Swapping side chains on a nanobody against a DUF4180 protein

The target is a DUF4180 domain-containing protein from a Spirochaetota bacterium.

Target sequence: MQFEKRDSPVGTVAVVTMLTNRIEDTGDFLDVLASGASDALVLKVEHLNPAFFDLKTGIAGDMLQKVSTYGKRLLIVGDFDDVESEALRDFIRESNRTGRGVFSNSLETGIAALR

Starting nanobody, numbered sequentially along the chain: QVQLQESGGGLVQAGGSLRLSCAASGGTSSIKIMAWFRQAPGKAREFAAGILWKGGSTDYEDSVKGRFTISRDNAKNTMYLQMNSLKPEDTAVYYCAADDFYRRSGGTGGTSDIYWGKGTQVTVSS

Co-folded model of the target and the binder:
Amino acid sequence: MQFEKRDSPVGTVAVVTMLTNRIEDTGDFLDVLASGASDALVLKVEHLNPAFFDLKTGIAGDMLQKVSTYGKRLLIVGDFDDVESEALRDFIRESNRTGRGVFSNSLETGIAALR
Amino acid sequence: QVQLQESGGGLVQAGGSLRLSCAASGGTSSIKIMAWFRQAPGKAREFAAGILWKGGSTDYEDSVKGRFTISRDNAKNTMYLQMNSLKPEDTAVYYCAADDFYRRSGGTGGTSDIYWGKGTQVTVSS
């Protein structure tokens, strides 16, 4: 896997530029999170198993809990404007409010929202 | 089940050094991350340093970066934390943690559990 390192208000950011394999579960996420070795990790939606965005799987919650546990930040870049699931919209809104796990349409806006 | 035993804590003057050890036993093959957390008096337990079990990549909280070094001895299933240039603010109970992720056969998803040691006290005096 490959990262591009950047600076941000919350410290060093590891932007994933290539993954050999899609992140399928919490175990794969932990491998990427730790390999980035930065204060924040940036992923794109296509890096994640679509099951991440089905809240009944519990994967999204697990990932954000791990981010919090390890004192990190997470940004997921993708199109979140027309999310149909009310539960997922509420989940994203709450996560964005805290700034620890941010879902944003834009890399630059997303990085600026990390807290 | 994974069992963790910390050692090496104690009292040290500011500027001094300590080395903590955490011996892991039991079913260690599914561990993803080994880590040190610390809990200062009246505060929440917080991440200090971590190491990927297989890849060996290390990561540190900003407050300890450059002063603490995490390492692993695979032959002994033991993790270490070398703590240099200690400050009174480093006073805490230090917990060894193992983040264990067990994948279900033939599917996506799995079970993630964190196992904790009992902790070892580190006290840094002025």
């Amino acid at each position: 896997m490959q990262f591009e390192k950047r600076d941000s208000p919350v410290g060093t950011v590891a932007v994933v530029t290539m993954l050999t394999n899609r992140i399928e579960d919490t175990g794969d996420f932990l491998d990427v999170l730790a390999s980035g070795a930065s204060d924040a990790l940036v992923l794109k939606v296509e890096h994640l198993n679509p099951a991440f965005f089905d809240l009944k799987t519990g994967i999204a919650g697990d990932m954000l809990q791990k981010v919090s546990t390890y004192g990190k930040r997470l940004l997921i870049v993708g199109d979140f404007d027309d999310v149909e699931s009310e539960a997922l919209r509420d989940f994203i809104r709450e996560s964005n409010r805290t700034g620890r796990g941010v879902f944003s349409n834009s890399l630059e806006t997303g990085i600026a929202a990390l807290r | 089940q994974v069992q963790l035993q910390e050692s090496g804590g104690g009292l040290v003057q500011a500027g001094g050094s300590l080395r903590l050890s955490c011996a892991a036993s039991g079913g260690t093959s599914s561990i993803k991350i080994m880590a040190w957390f610390r809990q200062a008096p009246g505060k929440a337990r917080e991440f200090a340093a971590g190491i990927l079990w297989k890849g060996g990549s290390t990561d540190y909280e900003d407050s300890v970066k450059g002063r603490f070094t995490i390492s692993r001895d695979n032959a002994k299933n033991t993790m270490y934390l070398q703590m240099n240039s200690l400050k009174p603010e480093d006073t805490a109970v230090y917990y060894c943690a193992a983040d264990d992720f067990y994948r279900r056969s033939g599917g996506t998803g799995g079970t993630s559990d964190i196992y904790w040691g009992k902790g070892t006290q580190v006290t840094v005096s002025s």

Every structure here is computed, as is every verdict on whether a swap helps, harms or maintains binding; none is measured.

Step 1. D99V, in CDR3 of the starting design, is predicted to be severely damaging. The binder's Asp99 forms a salt bridge with target Lys66, and both hydrogen-bonds to and rests against target Tyr70. With valine, the model finds no reliable binding position. Valine has neither charge nor a side-chain hydrogen-bond acceptor, so losing these polar links is the likely cause. The starting design remains the parent, the design to which swaps are applied and compared.

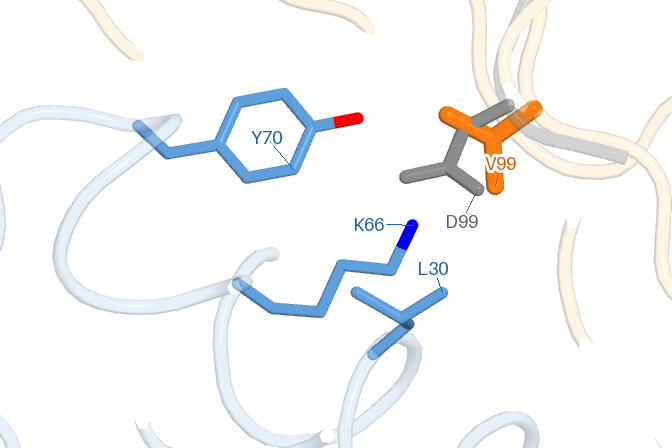
D99V laid onto the parent's pose, with the old side chain in gray, the new one in orange and target Leu30, Lys66 and Tyr70 in blue. Each close-up shows one of several predicted models, with close polar atoms joined by dashes; a bond that most other predictions lack is treated as absent in the text.

Step 2. With L52D in CDR2 and D99T in CDR3, the modelled interface deteriorates sharply. In the parent, Leu52 lies against target Ala34, but the variant cannot be placed with confidence. Aspartate puts a charge at a nonpolar contact, while threonine cannot replace Asp99's salt bridge to target Lys66. Either could be responsible, and neither is kept.

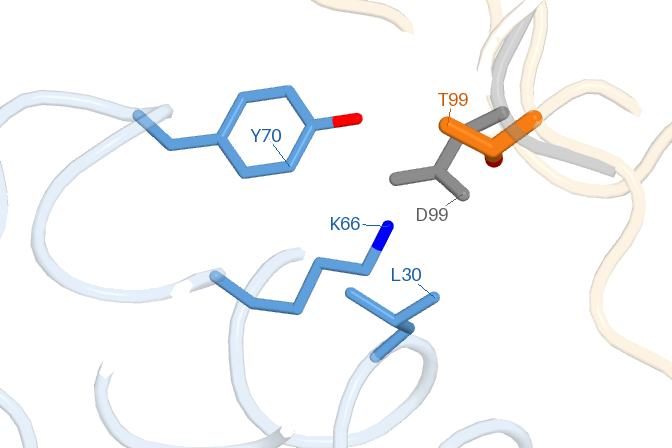
D99T overlaid on the parent's pose, beside target Leu30, Lys66 and Tyr70.

Step 3. D99S and R103E, both in CDR3, give a far poorer predicted binder. The parent's Arg103 forms salt bridges with target Asp25 and Asp28, which glutamate would be expected to repel. Serine meanwhile removes the charge facing target Lys66. No dependable complex emerges, and the pair is dropped.

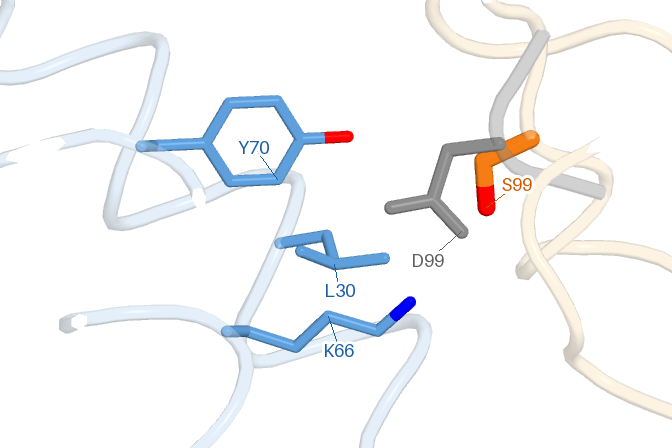
D99S superimposed on the parent's pose, near target Leu30, Lys66 and Tyr70.

Step 4. The CDR3 swaps T108I and S112L are together predicted to be damaging. Thr108 only grazes target Glu24 and Asn49, whereas isoleucine settles against target Ala51 and Ile59. Leu112 reaches target Thr26, Asp62 and Lys66, but gives up the hydrogen bond that serine makes to Lys66. The added packing may not repay the cost of trading a polar bond for a greasy group beside charged residues. The parent stays.

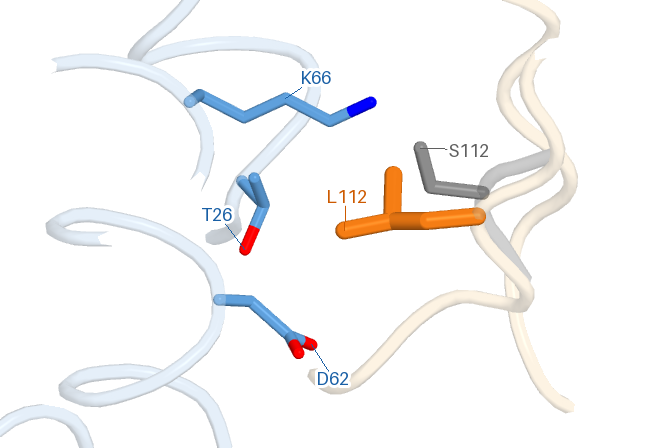
S112L with target Thr26, Asp62 and Lys66.

Step 5. When R103S is combined with S112K in CDR3, the modelled interface deteriorates badly. Serine cannot reproduce Arg103's salt bridges to target Asp25 and Asp28. Lysine replaces Ser112's hydrogen bond to target Lys66 with a like charge. Either might explain why the binder's placement becomes uncertain, and both are discarded.

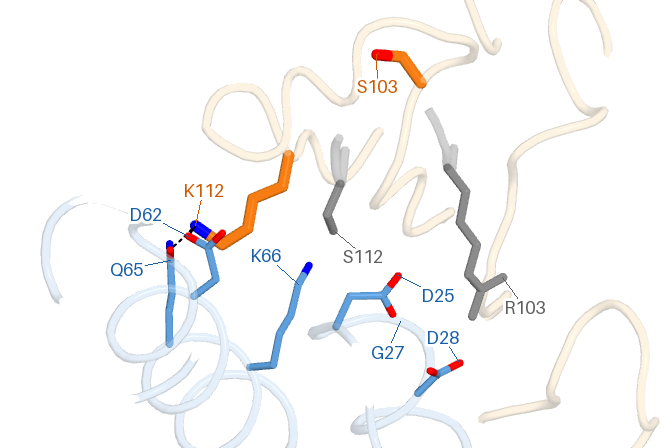
S112K and R103S with target Asp25, Gly27, Asp28, Asp62, Gln65 and Lys66.

Step 6. K32Y in CDR1 with R103D in CDR3 is predicted to be highly damaging. The parent's Lys32 lies along target Gly27 and Leu30 and pairs with target Asp31. The swaps thus remove two positive charges facing an acidic stretch of the target and add a negative one. That mismatch plausibly explains why the model settles on no convincing arrangement. The parent is unchanged.

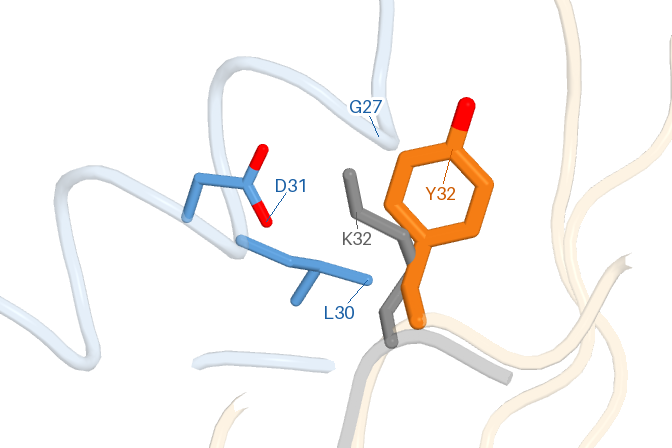
K32Y beside target Gly27, Leu30 and Asp31.

Step 7. L52R in CDR2 and F101L in CDR3 make a much poorer predicted binder. Arg52 keeps leucine's contact with target Ala34 and adds a hydrogen bond to target Ser35, while the binder's Lys32 fits closer to target Asp31. However, Phe101 covers target Asp25, Thr26 and Gly27, and leucine merely brushes Asp25 and Gly27. A flat ring probably suits the surface exposed by a glycine, though arginine may share the blame. Neither swap is retained.

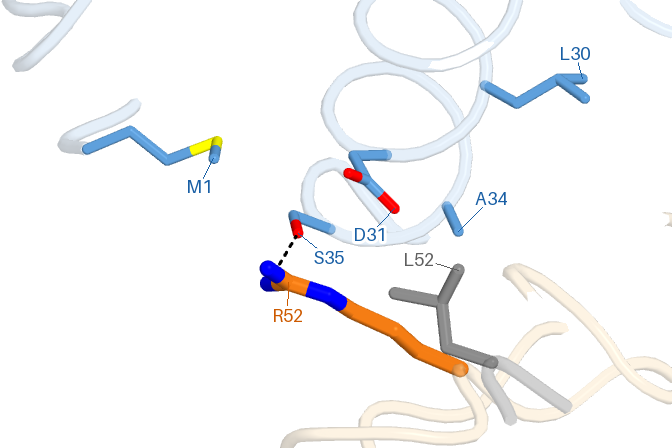
L52R with target Met1, Leu30, Asp31, Ala34 and Ser35.

Step 8. Pairing D59E in CDR2 with D99G in CDR3 is predicted to be very damaging. The parent's Asp59 touches target Ala37 and forms a salt bridge with target Lys72. Glutamate keeps the charge but extends its reach, while glycine removes the side chain that holds target Lys66 and Tyr70. The variant has no trustworthy docked position to show which matters more, and it is set aside.

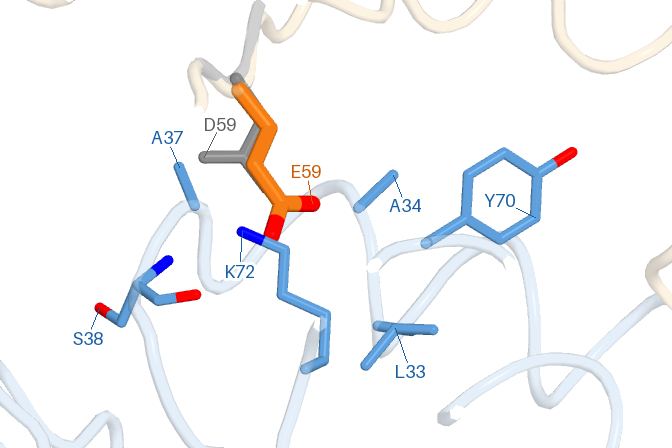
D59E laid onto the parent's pose, with target Leu33, Ala34, Ala37, Ser38, Tyr70 and Lys72.

Step 9. W53L, in CDR2, is predicted to be tolerated, with essentially no change. Neither tryptophan nor leucine makes a lasting contact with the target, so the large ring appears dispensable. With no clear gain, the parent keeps Trp53.

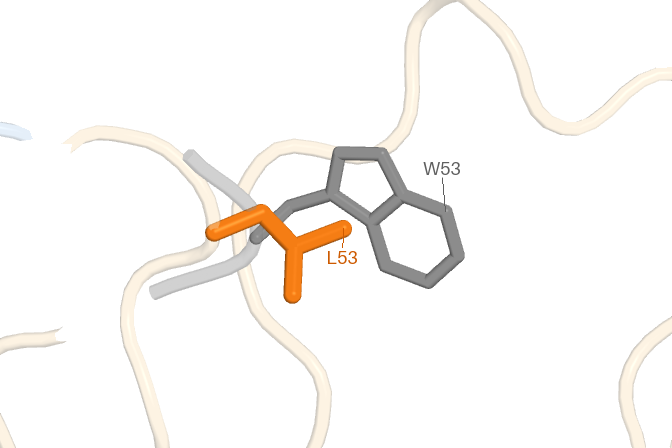
W53L, with no target residue close enough to draw.

Step 10. With D59E alone, the modelled interface deteriorates greatly. Yet Glu59 preserves the contact with target Ala37 and the salt bridge to target Lys72, and also leans against that lysine. These contacts do not explain the loss, although the longer, more flexible side chain may fit less comfortably. Even a swap that conserves charge can be costly, and Asp59 stays.

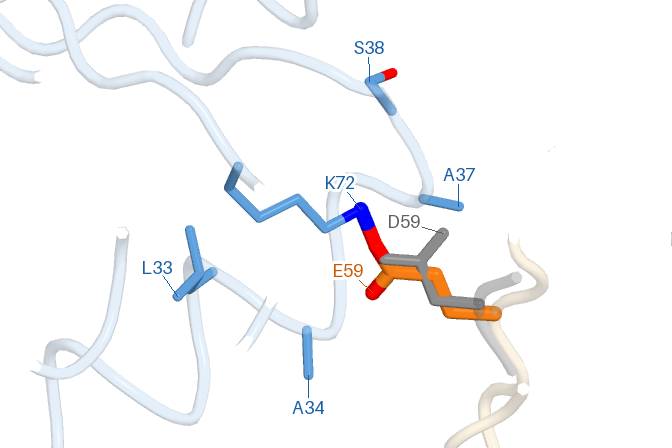
D59E among target Leu33, Ala34, Ala37, Ser38 and Lys72.

Step 11. I33W in CDR1 plus D99N in CDR3 yields a far poorer predicted binder. Ile33 sits against target Leu30 and Tyr70, where tryptophan may be too bulky. Asparagine resembles Asp99 in shape but lacks the charge for target Lys66. Both swaps disturb neighbors of target Tyr70, and the model cannot confidently locate the binder. Both are left behind.

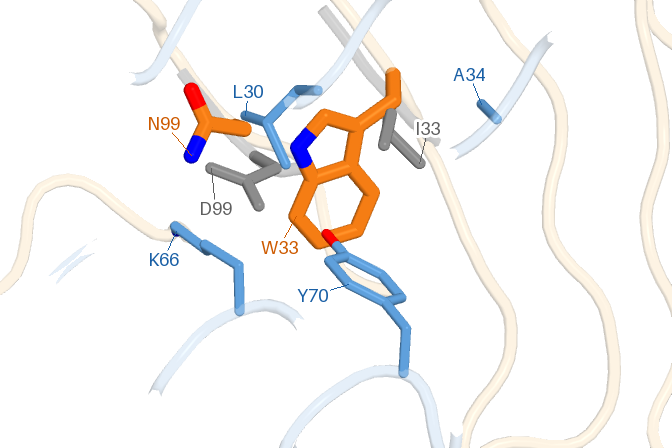
I33W and D99N overlaid on the parent's pose, with target Leu30, Ala34, Lys66 and Tyr70.

Step 12. D99E and R103Y in CDR3 are jointly predicted to be damaging. Glu99 keeps the salt bridge to target Lys66 and the hydrogen bond to target Tyr70, and nestles against both residues and target Leu30. Tyr103 offers only a hydrogen bond to target Asp25 in place of arginine's salt bridges, a possible source of the loss. The parent stays, but this complex holds together where those with a neutral residue 99 do not, suggesting that the negative charge matters.

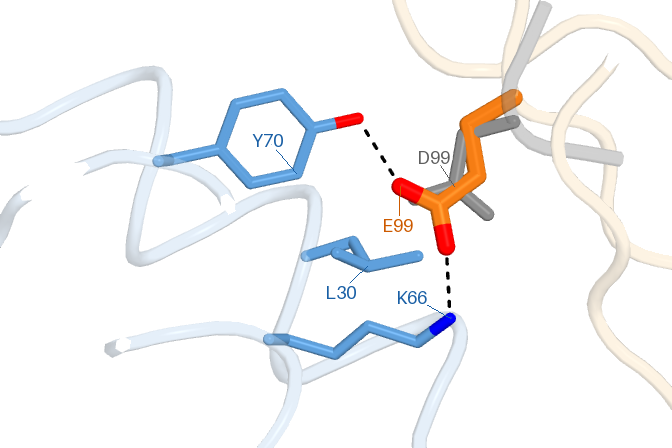
D99E with target Leu30, Lys66 and Tyr70.

Step 13. Under K32S in CDR1 and D99N in CDR3, the modelled interface deteriorates drastically. Both new side chains are polar but neutral, so neither can sustain the parent's salt bridges, from Lys32 to target Asp31 and from Asp99 to target Lys66. The lack of a credible binding position suggests that polarity alone is insufficient at one or both sites. The pair is rejected.

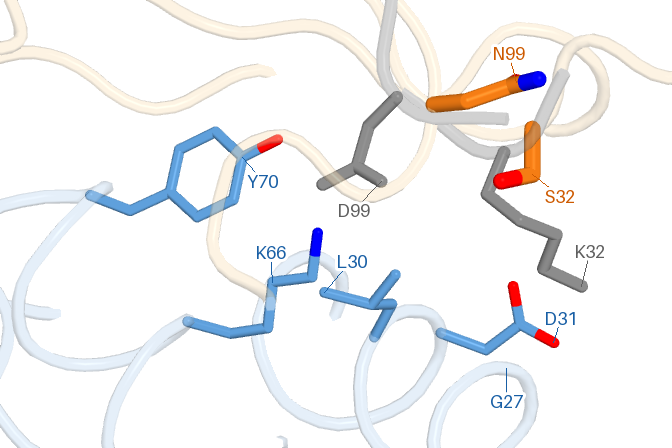
D99N and K32S superimposed on the parent's pose, with target Gly27, Leu30, Asp31, Lys66 and Tyr70.

Step 14. S57Y in CDR2 is predicted to be tolerated, leaving binding about level. Serine skims target Ala34 and Ser35, while tyrosine rests on Ser35, and the binder's Lys32 draws against target Asp31. There seems to be room for a ring here but little reward, so Ser57 remains.

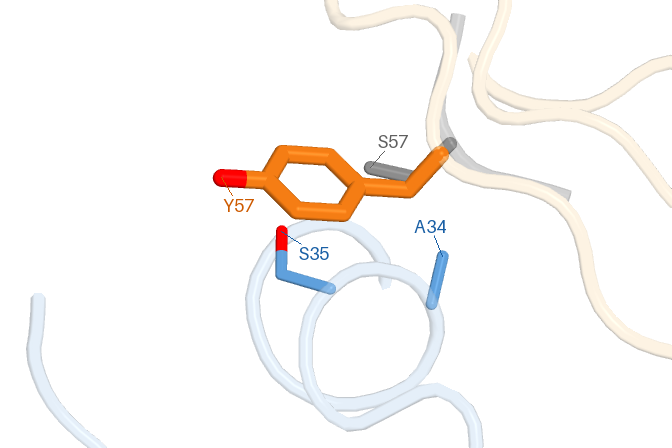
S57Y next to target Ala34 and Ser35.

Step 15. L52I in CDR2 produces a poorer predicted binder. Isoleucine keeps leucine's contact with target Ala34 and adds one with target Asp31, which the binder's Lys32 also presses against. Nothing lost from the contacts accounts for the result, though branching closer to the backbone may suit this site less well. Leu52 is retained.

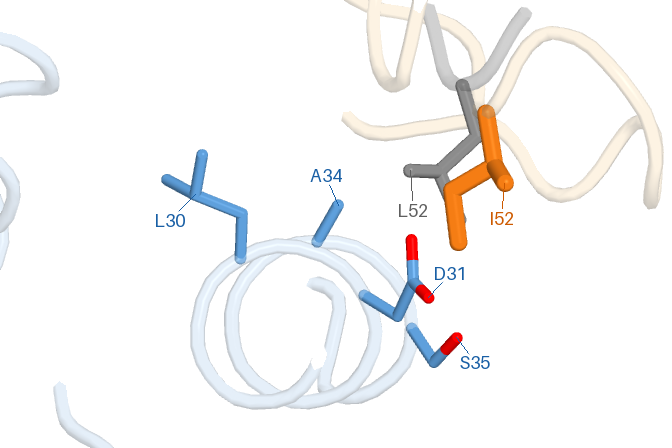
L52I with target Leu30, Asp31, Ala34 and Ser35.

Step 16. With T58I in CDR2 and T111E in CDR3, the modelled interface improves. Residue 58 has only a glancing contact with target Ala37 before and after, and residue 111 has no persistent partner in either form. Elsewhere, the binder's Thr108 now rests on target Ala51. An indirect adjustment of the loops is possible, but neither swap can be credited alone. This variant becomes the parent.

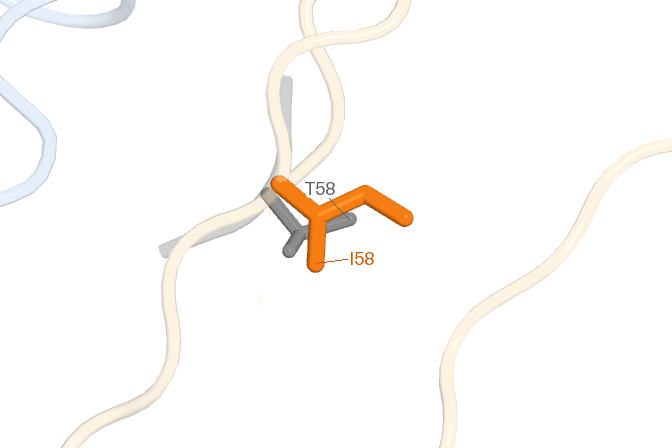
T58I, with no target residue near enough to show.

Step 17. Adding W53L in CDR2 and D113K in CDR3 is predicted to be advantageous. Neither position steadily touches the target, before or after. The binder's Ser57 gains a hydrogen bond to the backbone of target Ala34, while Thr108 loses its contact with target Ala51. W53L alone makes little difference in step 9, which points toward D113K, but that comparison uses a different parent. Both swaps carry forward into the new parent.

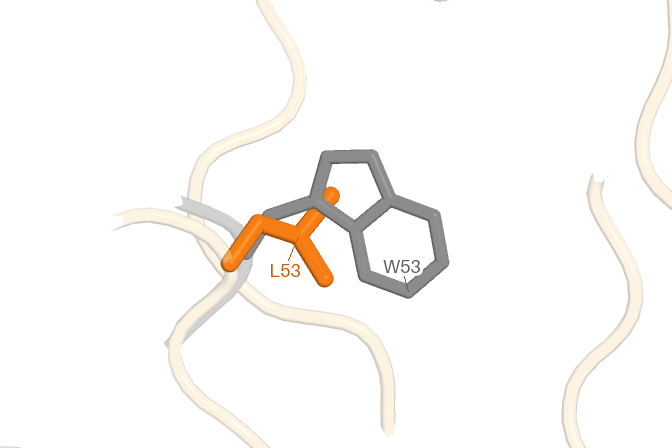
W53L, with no target residue within drawing range.

Step 18. D100V in CDR3 gives a better predicted binder. Neither aspartate nor valine holds a steady contact with the target, so contacts offer no explanation. The position lies between the binder's Asp99 and Phe101, and valine may help set their loop or remove an unhelpful charge near an acidic surface. The swap is kept.

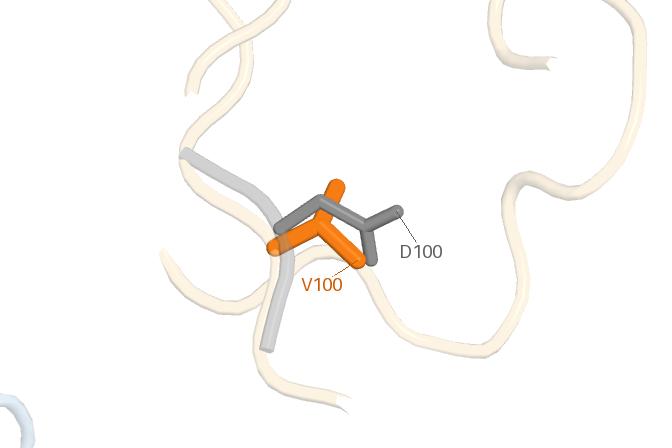
D100V, with no target residue close enough to appear.

The best design overall carries W53L, T58I, D100V, T111E and D113K. It is a far better predicted binder than the start, and its interface is modelled with confidence.

Final sequence: QVQLQESGGGLVQAGGSLRLSCAASGGTSSIKIMAWFRQAPGKAREFAAGILLKGGSIDYEDSVKGRFTISRDNAKNTMYLQMNSLKPEDTAVYYCAADVFYRRSGGTGGESKIYWGKGTQVTVSS

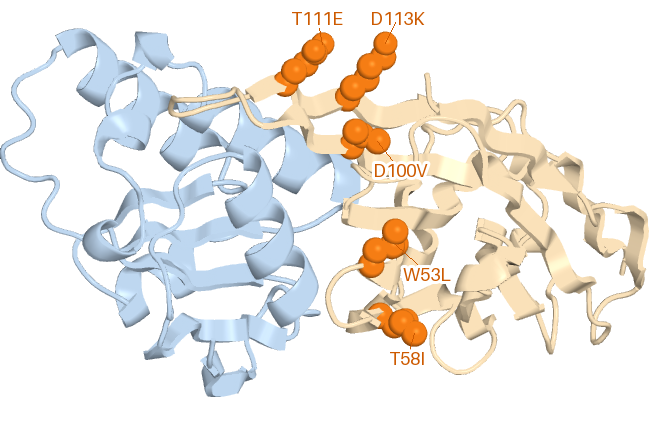
The whole final complex, with the target in pale blue, the binder in pale orange and side chains that differ from the start as orange spheres.

Against this target, the predictions favor keeping a pattern of complementary charges. The binder's Asp99 engages target Lys66 and Tyr70, and its Asp59 pairs with target Lys72. These have the firmest support, since a single swap at either is very costly. Positive side chains at binder positions 32 and 103 match target Asp31 and the Asp25 and Asp28 pair, respectively, although these positions are only changed alongside others.

Around those charges, the modelled interface relies on close nonpolar fit. The binder's Ile33 and framework residues Phe37 and Phe47 gather around target Tyr70, leucine at 52 covers target Ala34, and the Phe101 ring spans target Asp25 to Gly27. The binder's Ser112 hydrogen-bonds to target Lys66, and its Ser57 to the backbone of target Ala34. Framework Asp62 remains near the like charge of target Asp39, a possible liability left untested.

The predictions argue against neutralizing or reversing the paired charges, lengthening Asp59, or assuming that extra contacts mean a better design. They favor preserving this core while varying nearby loop positions that have little or no direct contact with the target.